Mutating a minibinder against a Pirellulaceae Hpt domain protein

The target is an Hpt domain protein from Pirellulaceae, possibly one domain of a longer chain.

Target sequence: MNETQKARFSEALSRLAGDEEMLLILADIAIEDLPPMVVHLSEQLADDELTSAAATAHAMKGLLSSFETGTPTSELQALINAARSGNTSEAQALYTKTKPAIEQLLAEIETLVQNNQPS

Starting binder sequence: SDEELKIAKGIVEELEEMFKNAKDDDLNELYLLVRAAVKRLEKRDPGKFAELIKRLEELIKQIKERIAEAAKQ

Predicted starting complex, target first:
């Protein structure tokens, strides 16, 4: 990992005791798993499937917590709570607000994998 | 080497202990950690670590079952 990437993910690396290989393996899992979750959450909220939406948002939060425990990951908890409370409109509004930042974090994770692949 | 296998066994035992102590809110993150451990062992030497990989795959199954059960509540 270059110095900019180490600075960006310094907390994540600290939680892994400096294990860059493990962080890169977690990144490979994230770039495979997260895009379908982003789509499923949109569909579940649109279909008023709040139990499934809460489970998907919780899985996304767990995955992203390996890389970032603050924003946008922390904002998924409010979405989970709204879905569990039966408030579709609030959950939809929270996801619309948070989704661009989730996609930005995914792009940073994708760059992490691309820049550290064997050539 | 036998040392590498001993270290890997220690890591697997730690992950199994984390599952015993995990709260429902911790399960999704633990699920990812165990999956990452499998990928690491497969990348290094799938034959040498075959039994440890099998233990981790069983742990993954148990974590997934518990995540699914928690989602029904």
């Amino acid at each position: 990992m270059n110095e900019t990437q180490k600075a960006r993910f310094s907390e994540a690396l600290s939680r892994l005791a400096g294990d860059e290989e493990m962080l890169l393996i977690l990144a490979d899992i994230a770039i495979e798993d997260l895009p379908p979750m982003v789509v499923h959450l949109s569909e579940q909220l649109a279909d008023d499937e709040l139990t499934s939406a809460a489970a998907t948002a919780h899985a996304m939060k767990g995955l992203l917590s390996s890389f970032e425990t603050g924003t946008p990951t922390s904002e998924l908890q409010a979405l989970i709570n709204a879905a569990r409370s039966g408030n579709t409109s609030e959950a939809q509004a929270l996801y619309t607000k948070t989704k661009p930042a989730i996609e930005q974090l995914l792009a940073e994770i994708e760059t992490l994998v691309q820049n550290n692949q064997p050539s | 080497s036998d040392e590498e296998l001993k270290i890997a066994k220690g890591i697997v035992e730690e992950l199994e202990e984390m599952f015993k102590n995990a709260k429902d809110d911790d399960l999704n993150e633990l699920y990812l950690l165990v999956r990452a451990a499998v990928k690491r062992l497969e990348k290094r030497d799938p034959g040498k670590f075959a039994e440890l990989i099998k233990r981790l795959e069983e742990l993954i199954k148990q974590i997934k079952e518990r995540i699914a059960e928690a989602a029904k509540q």

Every structure here is predicted, and every binding outcome is inferred from those structures rather than measured.

1. Q: Binder K23 sits in a loop and makes no steady contact with the target. Is the K23S variant worth pursuing for binding? A: Not for binding; it is predicted to be about the same. S23 makes no steady contact either, which probably explains why losing the long, positively charged side chain matters so little. The starting design remains the running best.

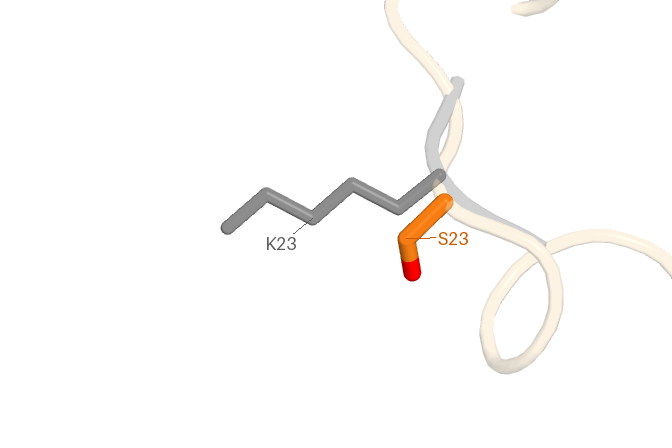
Binder mutation K23S, with the old side chain gray and the new one orange; target residues, blue in the close-ups, are too distant to appear here. Each close-up shows one of several predicted models, with close polar atoms joined by dashes; the text goes by what most predictions agree on, which may be fewer bonds.

2. Q: Binder K9, in helix 1, has no lasting target contact. Does K9E raise, lower or preserve binding? A: It roughly preserves predicted binding. E9 also stays clear of the target, so the reversed charge is probably too remote to matter. The mutation is not kept.

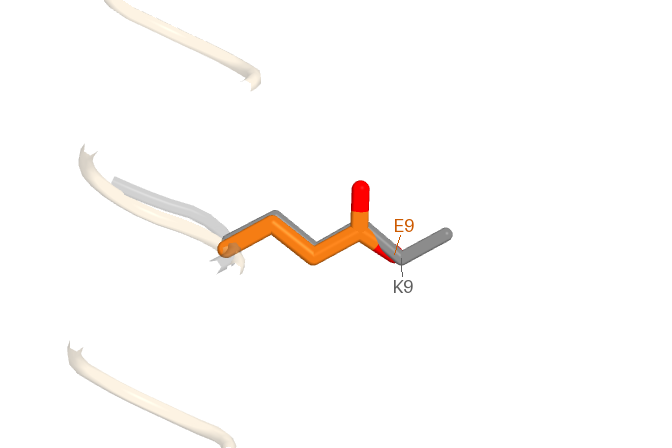
Binder mutation K9E, with no target residue near enough to draw.

3. Q: In binder helix 2, D24 grazes target H58, and E29 grazes target G62, S65 and S66. Binder A36 rests against target L26, and binder K39 against target I25 and I29. Compared with the running best, does the version with D24N, E29Q, A36R and K39R have improved binding? A: No, predicted binding declines sharply, and the variant is dropped. It cannot be placed reliably on the target, so its contacts are unknown. A long, charged arginine may fit poorly where alanine meets a hydrophobic surface, but the four mutations cannot be judged separately.

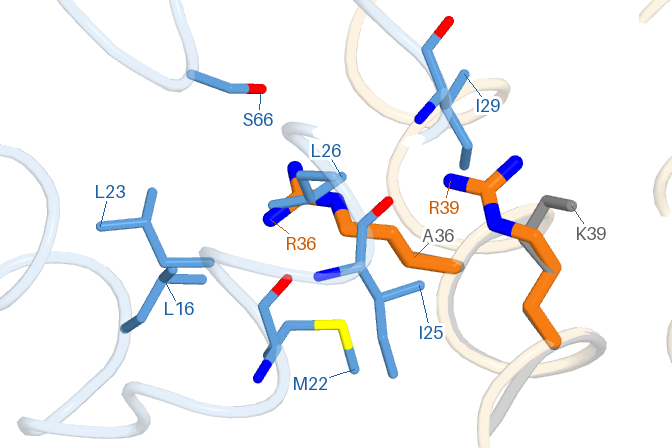
Binder mutations A36R and K39R, overlaid on the earlier design's pose, with target residues including M22, I25, L26 and I29.

4. Q: In binder helix 2, N28 lies against target A59, A37 brushes target M22, and K39 lies along target I25 and I29. Binder A71, in helix 3, skims target T51 and A55. What is the verdict on N28L, A37I, K39G and A71E together: tighter, looser or the same? A: Much looser, by prediction, so none is kept. No dependable bound arrangement emerges. Glycine removes lysine's hydrocarbon stem and tends to destabilize helices, making K39G one plausible cause, though any of the others could contribute.

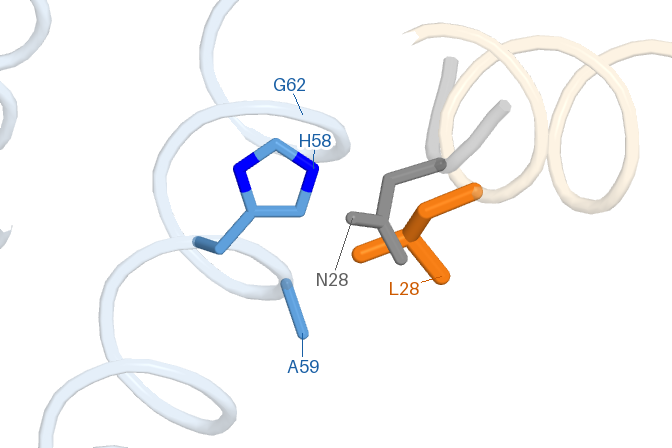
Binder mutation N28L, with target H58, A59 and G62.

5. Q: Binder I11 in helix 1 and G47 in a loop have no steady target contacts, while binder E29 grazes target G62, S65 and S66. Binder R40, in helix 2, forms salt bridges with target D19 and E21 and leans on target E21, M22 and I25. Is the variant with I11V, E29A, R40K and G47A worth pursuing? A: Yes, it is predicted to bind better. Binder K40 keeps the bridge to target D19 and the packing against E21 and I25, and binder A29 lightly touches target G62 and S65. Binder D25 gains a hydrogen bond to target H58, while binder V11 and A47 stay out of the interface. Alanine may suit the close approach to the target helix better than glutamate, but no single mutation can take the credit. All four carry forward in the new running best.

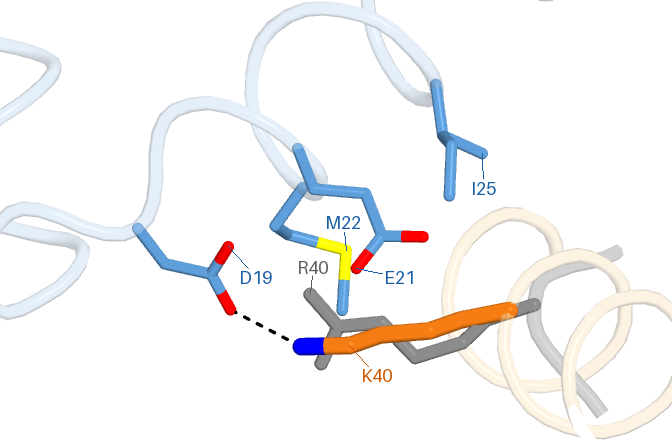
Binder mutation R40K, with target D19, E21, M22 and I25.

6. Q: Binder A29 only just reaches target G62 and S65. Does A29Q raise, lower or preserve binding? A: It lowers predicted binding. Binder Q29 presses against target G62, and binder D25 against target H58, so added contact is not necessarily a benefit. A longer polar side chain may give up contact with water here without finding a hydrogen-bond partner. Alanine stays.

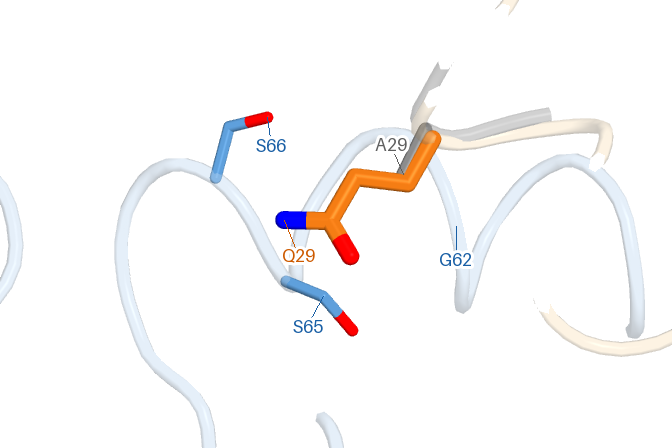
Binder mutation A29Q, with target G62, S65 and S66.

7. Q: Binder R44, in helix 2, makes only glancing contact with target E21 in the running best. Does the R44K version have improved binding? A: No, predicted binding is on a par. K44 keeps the positive charge but has no steady target contact, suggesting that arginine's light touch contributes little. The running best is unchanged.

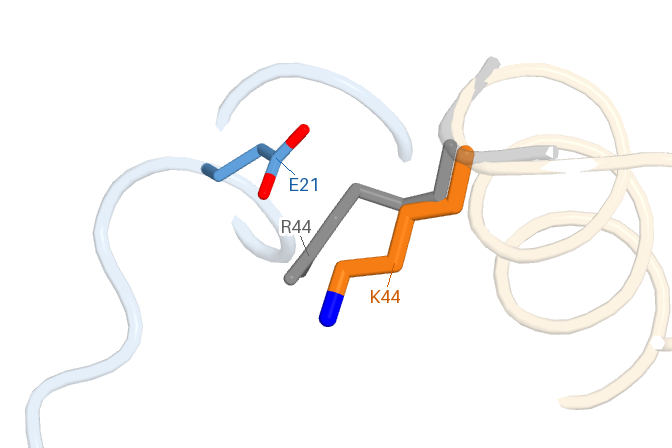
Binder mutation R44K, with target E21.

8. Q: Binder N28 sits against target A59 and G62, and binder A29 skims target G62 and S65. Binder A36 meets target I25 and L26, while binder A47 has no steady contact. Is binding tighter, looser or the same with N28S, A29S, A36V and A47E? A: Far looser, as computed. Binder S28 merely brushes target H58, binder S29 and E47 make no steady contact, and binder V36 meets target M22, I25 and L26. Binder D25 loses its hydrogen bond to target H58, and binder K40 its bridge to target D19. Meanwhile, binder Y31 gains a hydrogen bond to target D33, and binder R35 and K39 gain bridges to target E32. This exchange suggests that the helix shifts into a poorer position, perhaps pushed by the branched valine, though the cause is not isolated. The variant is dropped.

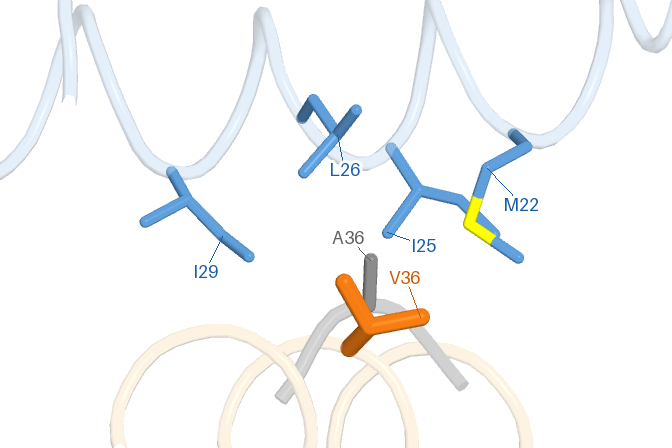
Binder mutation A36V, with target M22, I25, L26 and I29.

9. Q: Binder R35, in helix 2, lies across target I29 and forms a salt bridge with target D33. Is R35M worth pursuing for binding? A: No, it is predicted to bind worse. Methionine loses the bridge and hardly reaches target I29, although binder A36 gains contact with target M22. Arginine probably suits this spot because its stem covers a hydrophobic residue while its charged tip pairs with an acid. R35 stays.

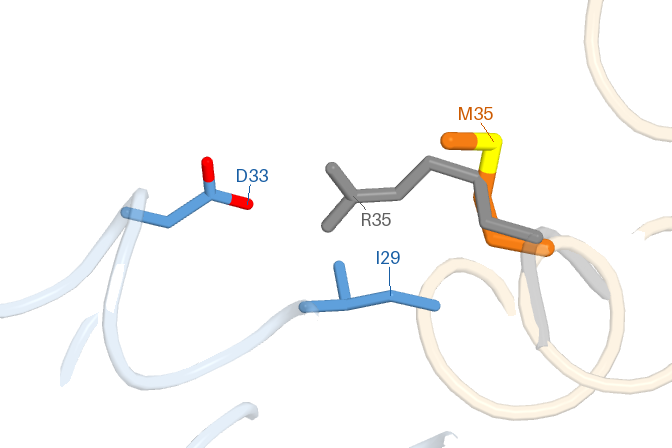
Binder mutation R35M, with target I29 and D33.

10. Q: Binder V11 and K23 lack steady target contacts, and binder A29 grazes target G62 and S65. Binder K40 bridges to target D19 and rests on target E21 and I25. Do V11I, K23P, A29E and K40A together raise, lower or preserve binding? A: They greatly lower predicted binding. Binder A40 has no salt bridge and only skims target M22 and I25, and binder A36 loses its packing against target I25. Binder E29 presses on target G62, binder D25 gains packing and a backbone hydrogen bond with target H58, and binder I11 and P23 stay clear. Losing the charge at position 40 and restoring a long polar residue at 29 may both hurt, and proline could also strain the loop. None is kept.

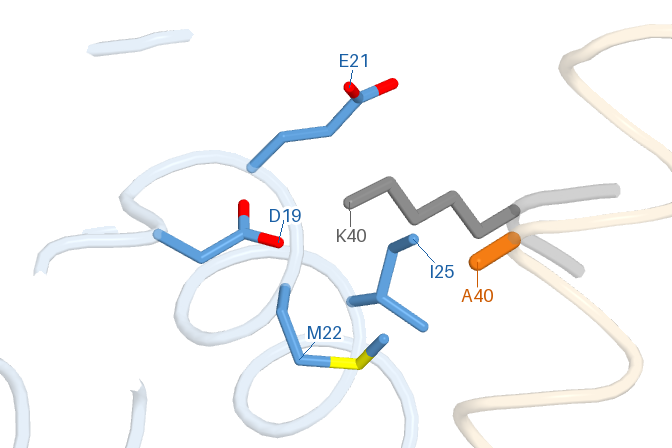
Binder mutation K40A, with target D19, E21, M22 and I25.

11. Q: Binder L32, in helix 2, nestles against target L26, I29 and L63. Compared with the running best, does the L32F version have improved binding? A: Yes, predicted binding improves. F32 contacts target I29, M37, G62 and L63. Binder N28 gains packing and a hydrogen bond with target H58, and binder D25's hydrogen bond to that histidine now involves the backbone. The larger aromatic side chain probably fills this hydrophobic patch more fully and may help seat the neighboring polar residues. L32F joins the running best.

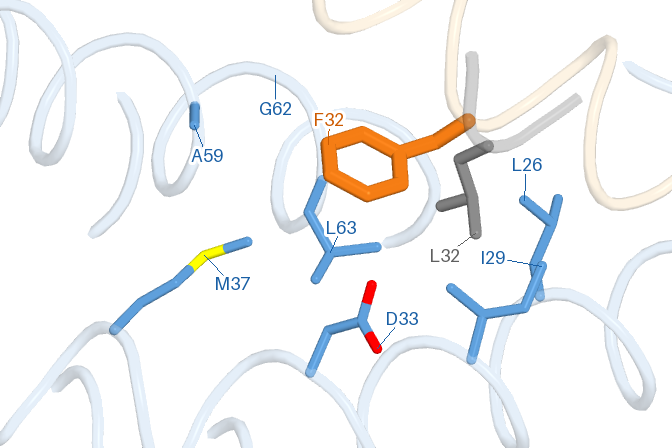
Binder mutation L32F, with target residues including L26, I29, M37, G62 and L63.

12. Q: In the new running best, binder R44 forms a salt bridge with target E21. What is the verdict on R44K here: tighter, looser or the same? A: About the same, by prediction. K44 only brushes target E21, so the bridge seems to add little, perhaps because water competes for both charges. Arginine is retained.

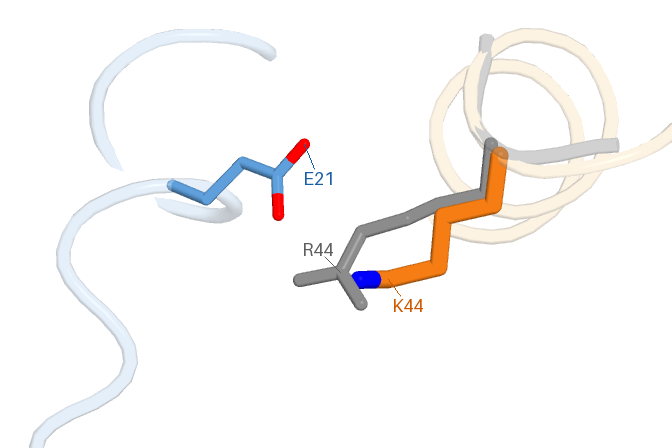
Binder mutation R44K, beside target E21.

13. Q: Binder A36 is tucked against target M22, I25 and L26. Is A36W worth pursuing for binding? A: No, it is predicted to bind far worse. The variant has no reliable placement from which to read contacts. Although these target residues are hydrophobic, the helices probably approach too closely to admit tryptophan's double ring. A36 stays.

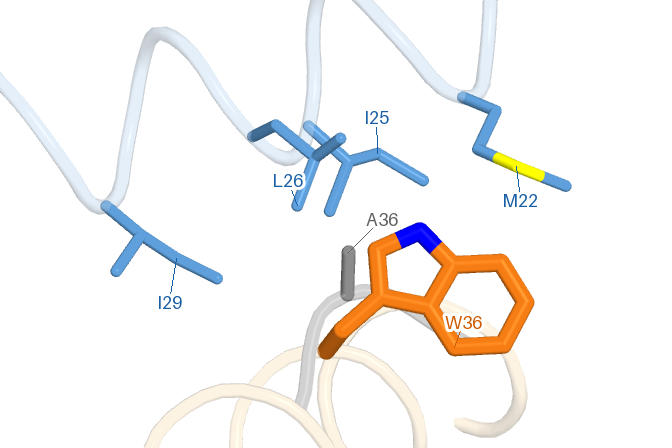
Binder mutation A36W, with target M22, I25, L26 and I29.

14. Q: Binder F32 lies against target I29, M37, G62 and L63. Does F32S raise, lower or preserve binding? A: It lowers modelled binding. S32 makes only faint contact with target L26, I29, G62, L63 and S66. A small polar side chain probably leaves the hydrophobic patch underfilled, so F32 stays.

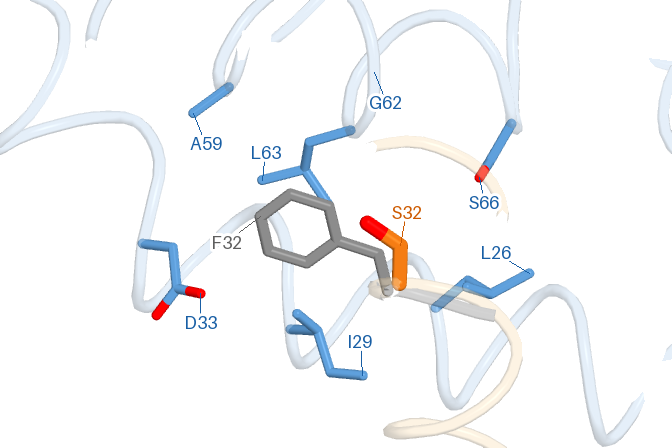
Binder mutation F32S, with target residues including L26, I29, G62, L63 and S66.

15. Q: Binder D24 grazes target H58, while binder N28 hydrogen-bonds to that histidine and rests on it and target A59. Binder F32 covers target I29, M37, G62 and L63, and binder R35 contacts target I29 and bridges to target D33. Does the version with D24N, N28L, F32Y and R35H improve on the running best? A: No, predicted binding declines steeply. Binder N24 still grazes target H58, and binder L28 keeps the packing but not the hydrogen bond. Binder Y32 retains only target I29 and L63, binder H35 touches target I29 without the salt bridge, and binder D25 loses its backbone hydrogen bond. The lost polar links and a hydroxyl in a hydrophobic patch could each contribute. The variant is dropped.

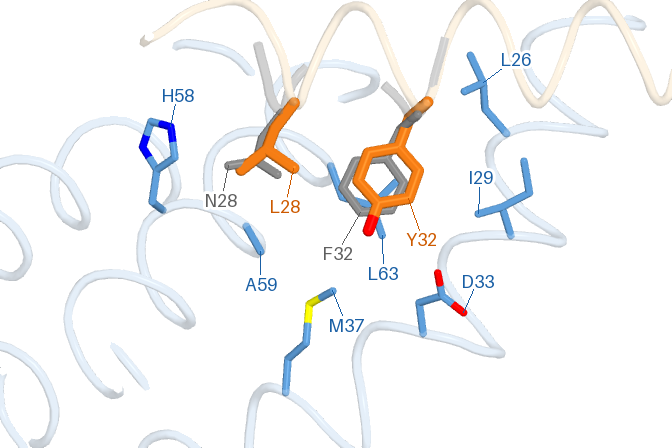
Binder mutations F32Y and N28L, with target residues including I29, M37, H58, A59 and L63.

16. Q: Binder R44 pairs with target E21 in a salt bridge. What is the verdict on R44A: tighter, looser or the same? A: Much the same, as computed. A44 has no steady target contact, which, together with the lysine results, suggests that this bridge is dispensable. The running best stands.

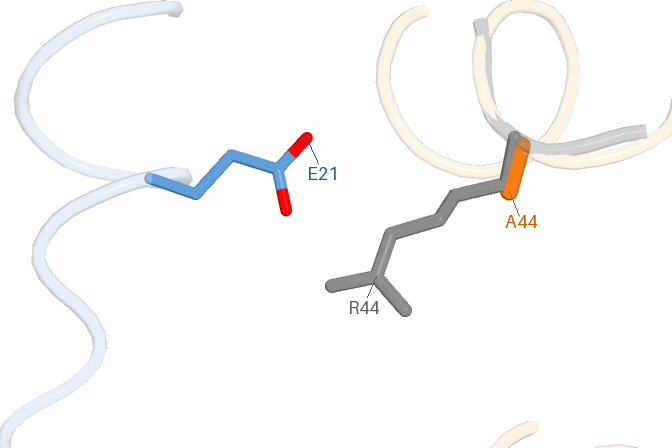
Binder mutation R44A, with target E21.

The overall best is the design from round 11, carrying I11V, E29A, L32F, R40K and G47A. It is predicted to bind far better than the starting design, and its interface is modelled with confidence.

Final binder sequence: SDEELKIAKGVVEELEEMFKNAKDDDLNALYFLVRAAVKKLEKRDPAKFAELIKRLEELIKQIKERIAEAAKQ

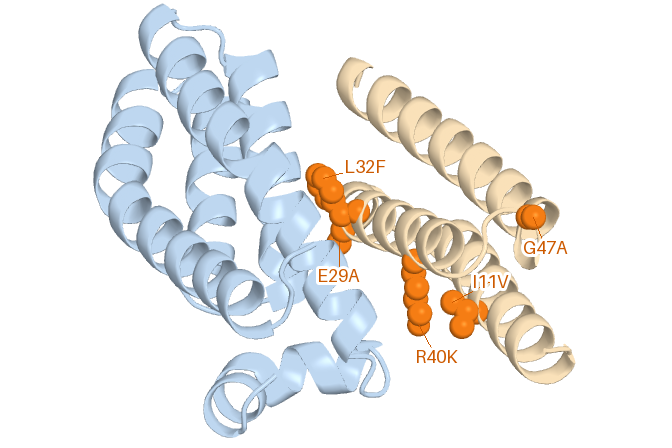
The final complex, with the target pale blue, the binder pale orange and the side chains that differ from the start shown as orange spheres.

The predictions favor a binder whose helix 2 carries the interface, with side chains sized to the space available. Binder position 32 wants a large hydrophobic residue against target I29, M37 and L63: phenylalanine does better than leucine or serine. Binder position 36, facing target M22, I25 and L26, favors alanine. Tryptophan is very costly there, while valine and arginine appear only in combinations that fare poorly. Binder position 29, beside target G62, likewise favors alanine over glutamine.

Around this core, the predictions favor arginine at binder position 35, spanning target I29 and D33. Less directly, combined mutations support keeping a positive charge at binder position 40 near target D19, the stem of binder K39 along target I25 and I29, and the hydrogen bonds from binder D25 and N28 to target H58. Binder positions 9, 23 and 44 tolerate the single mutations tried. The changes to avoid are bulk at binder position 36, a long polar side chain at 29, a small polar one at 32 and loss of the charged arginine at 35.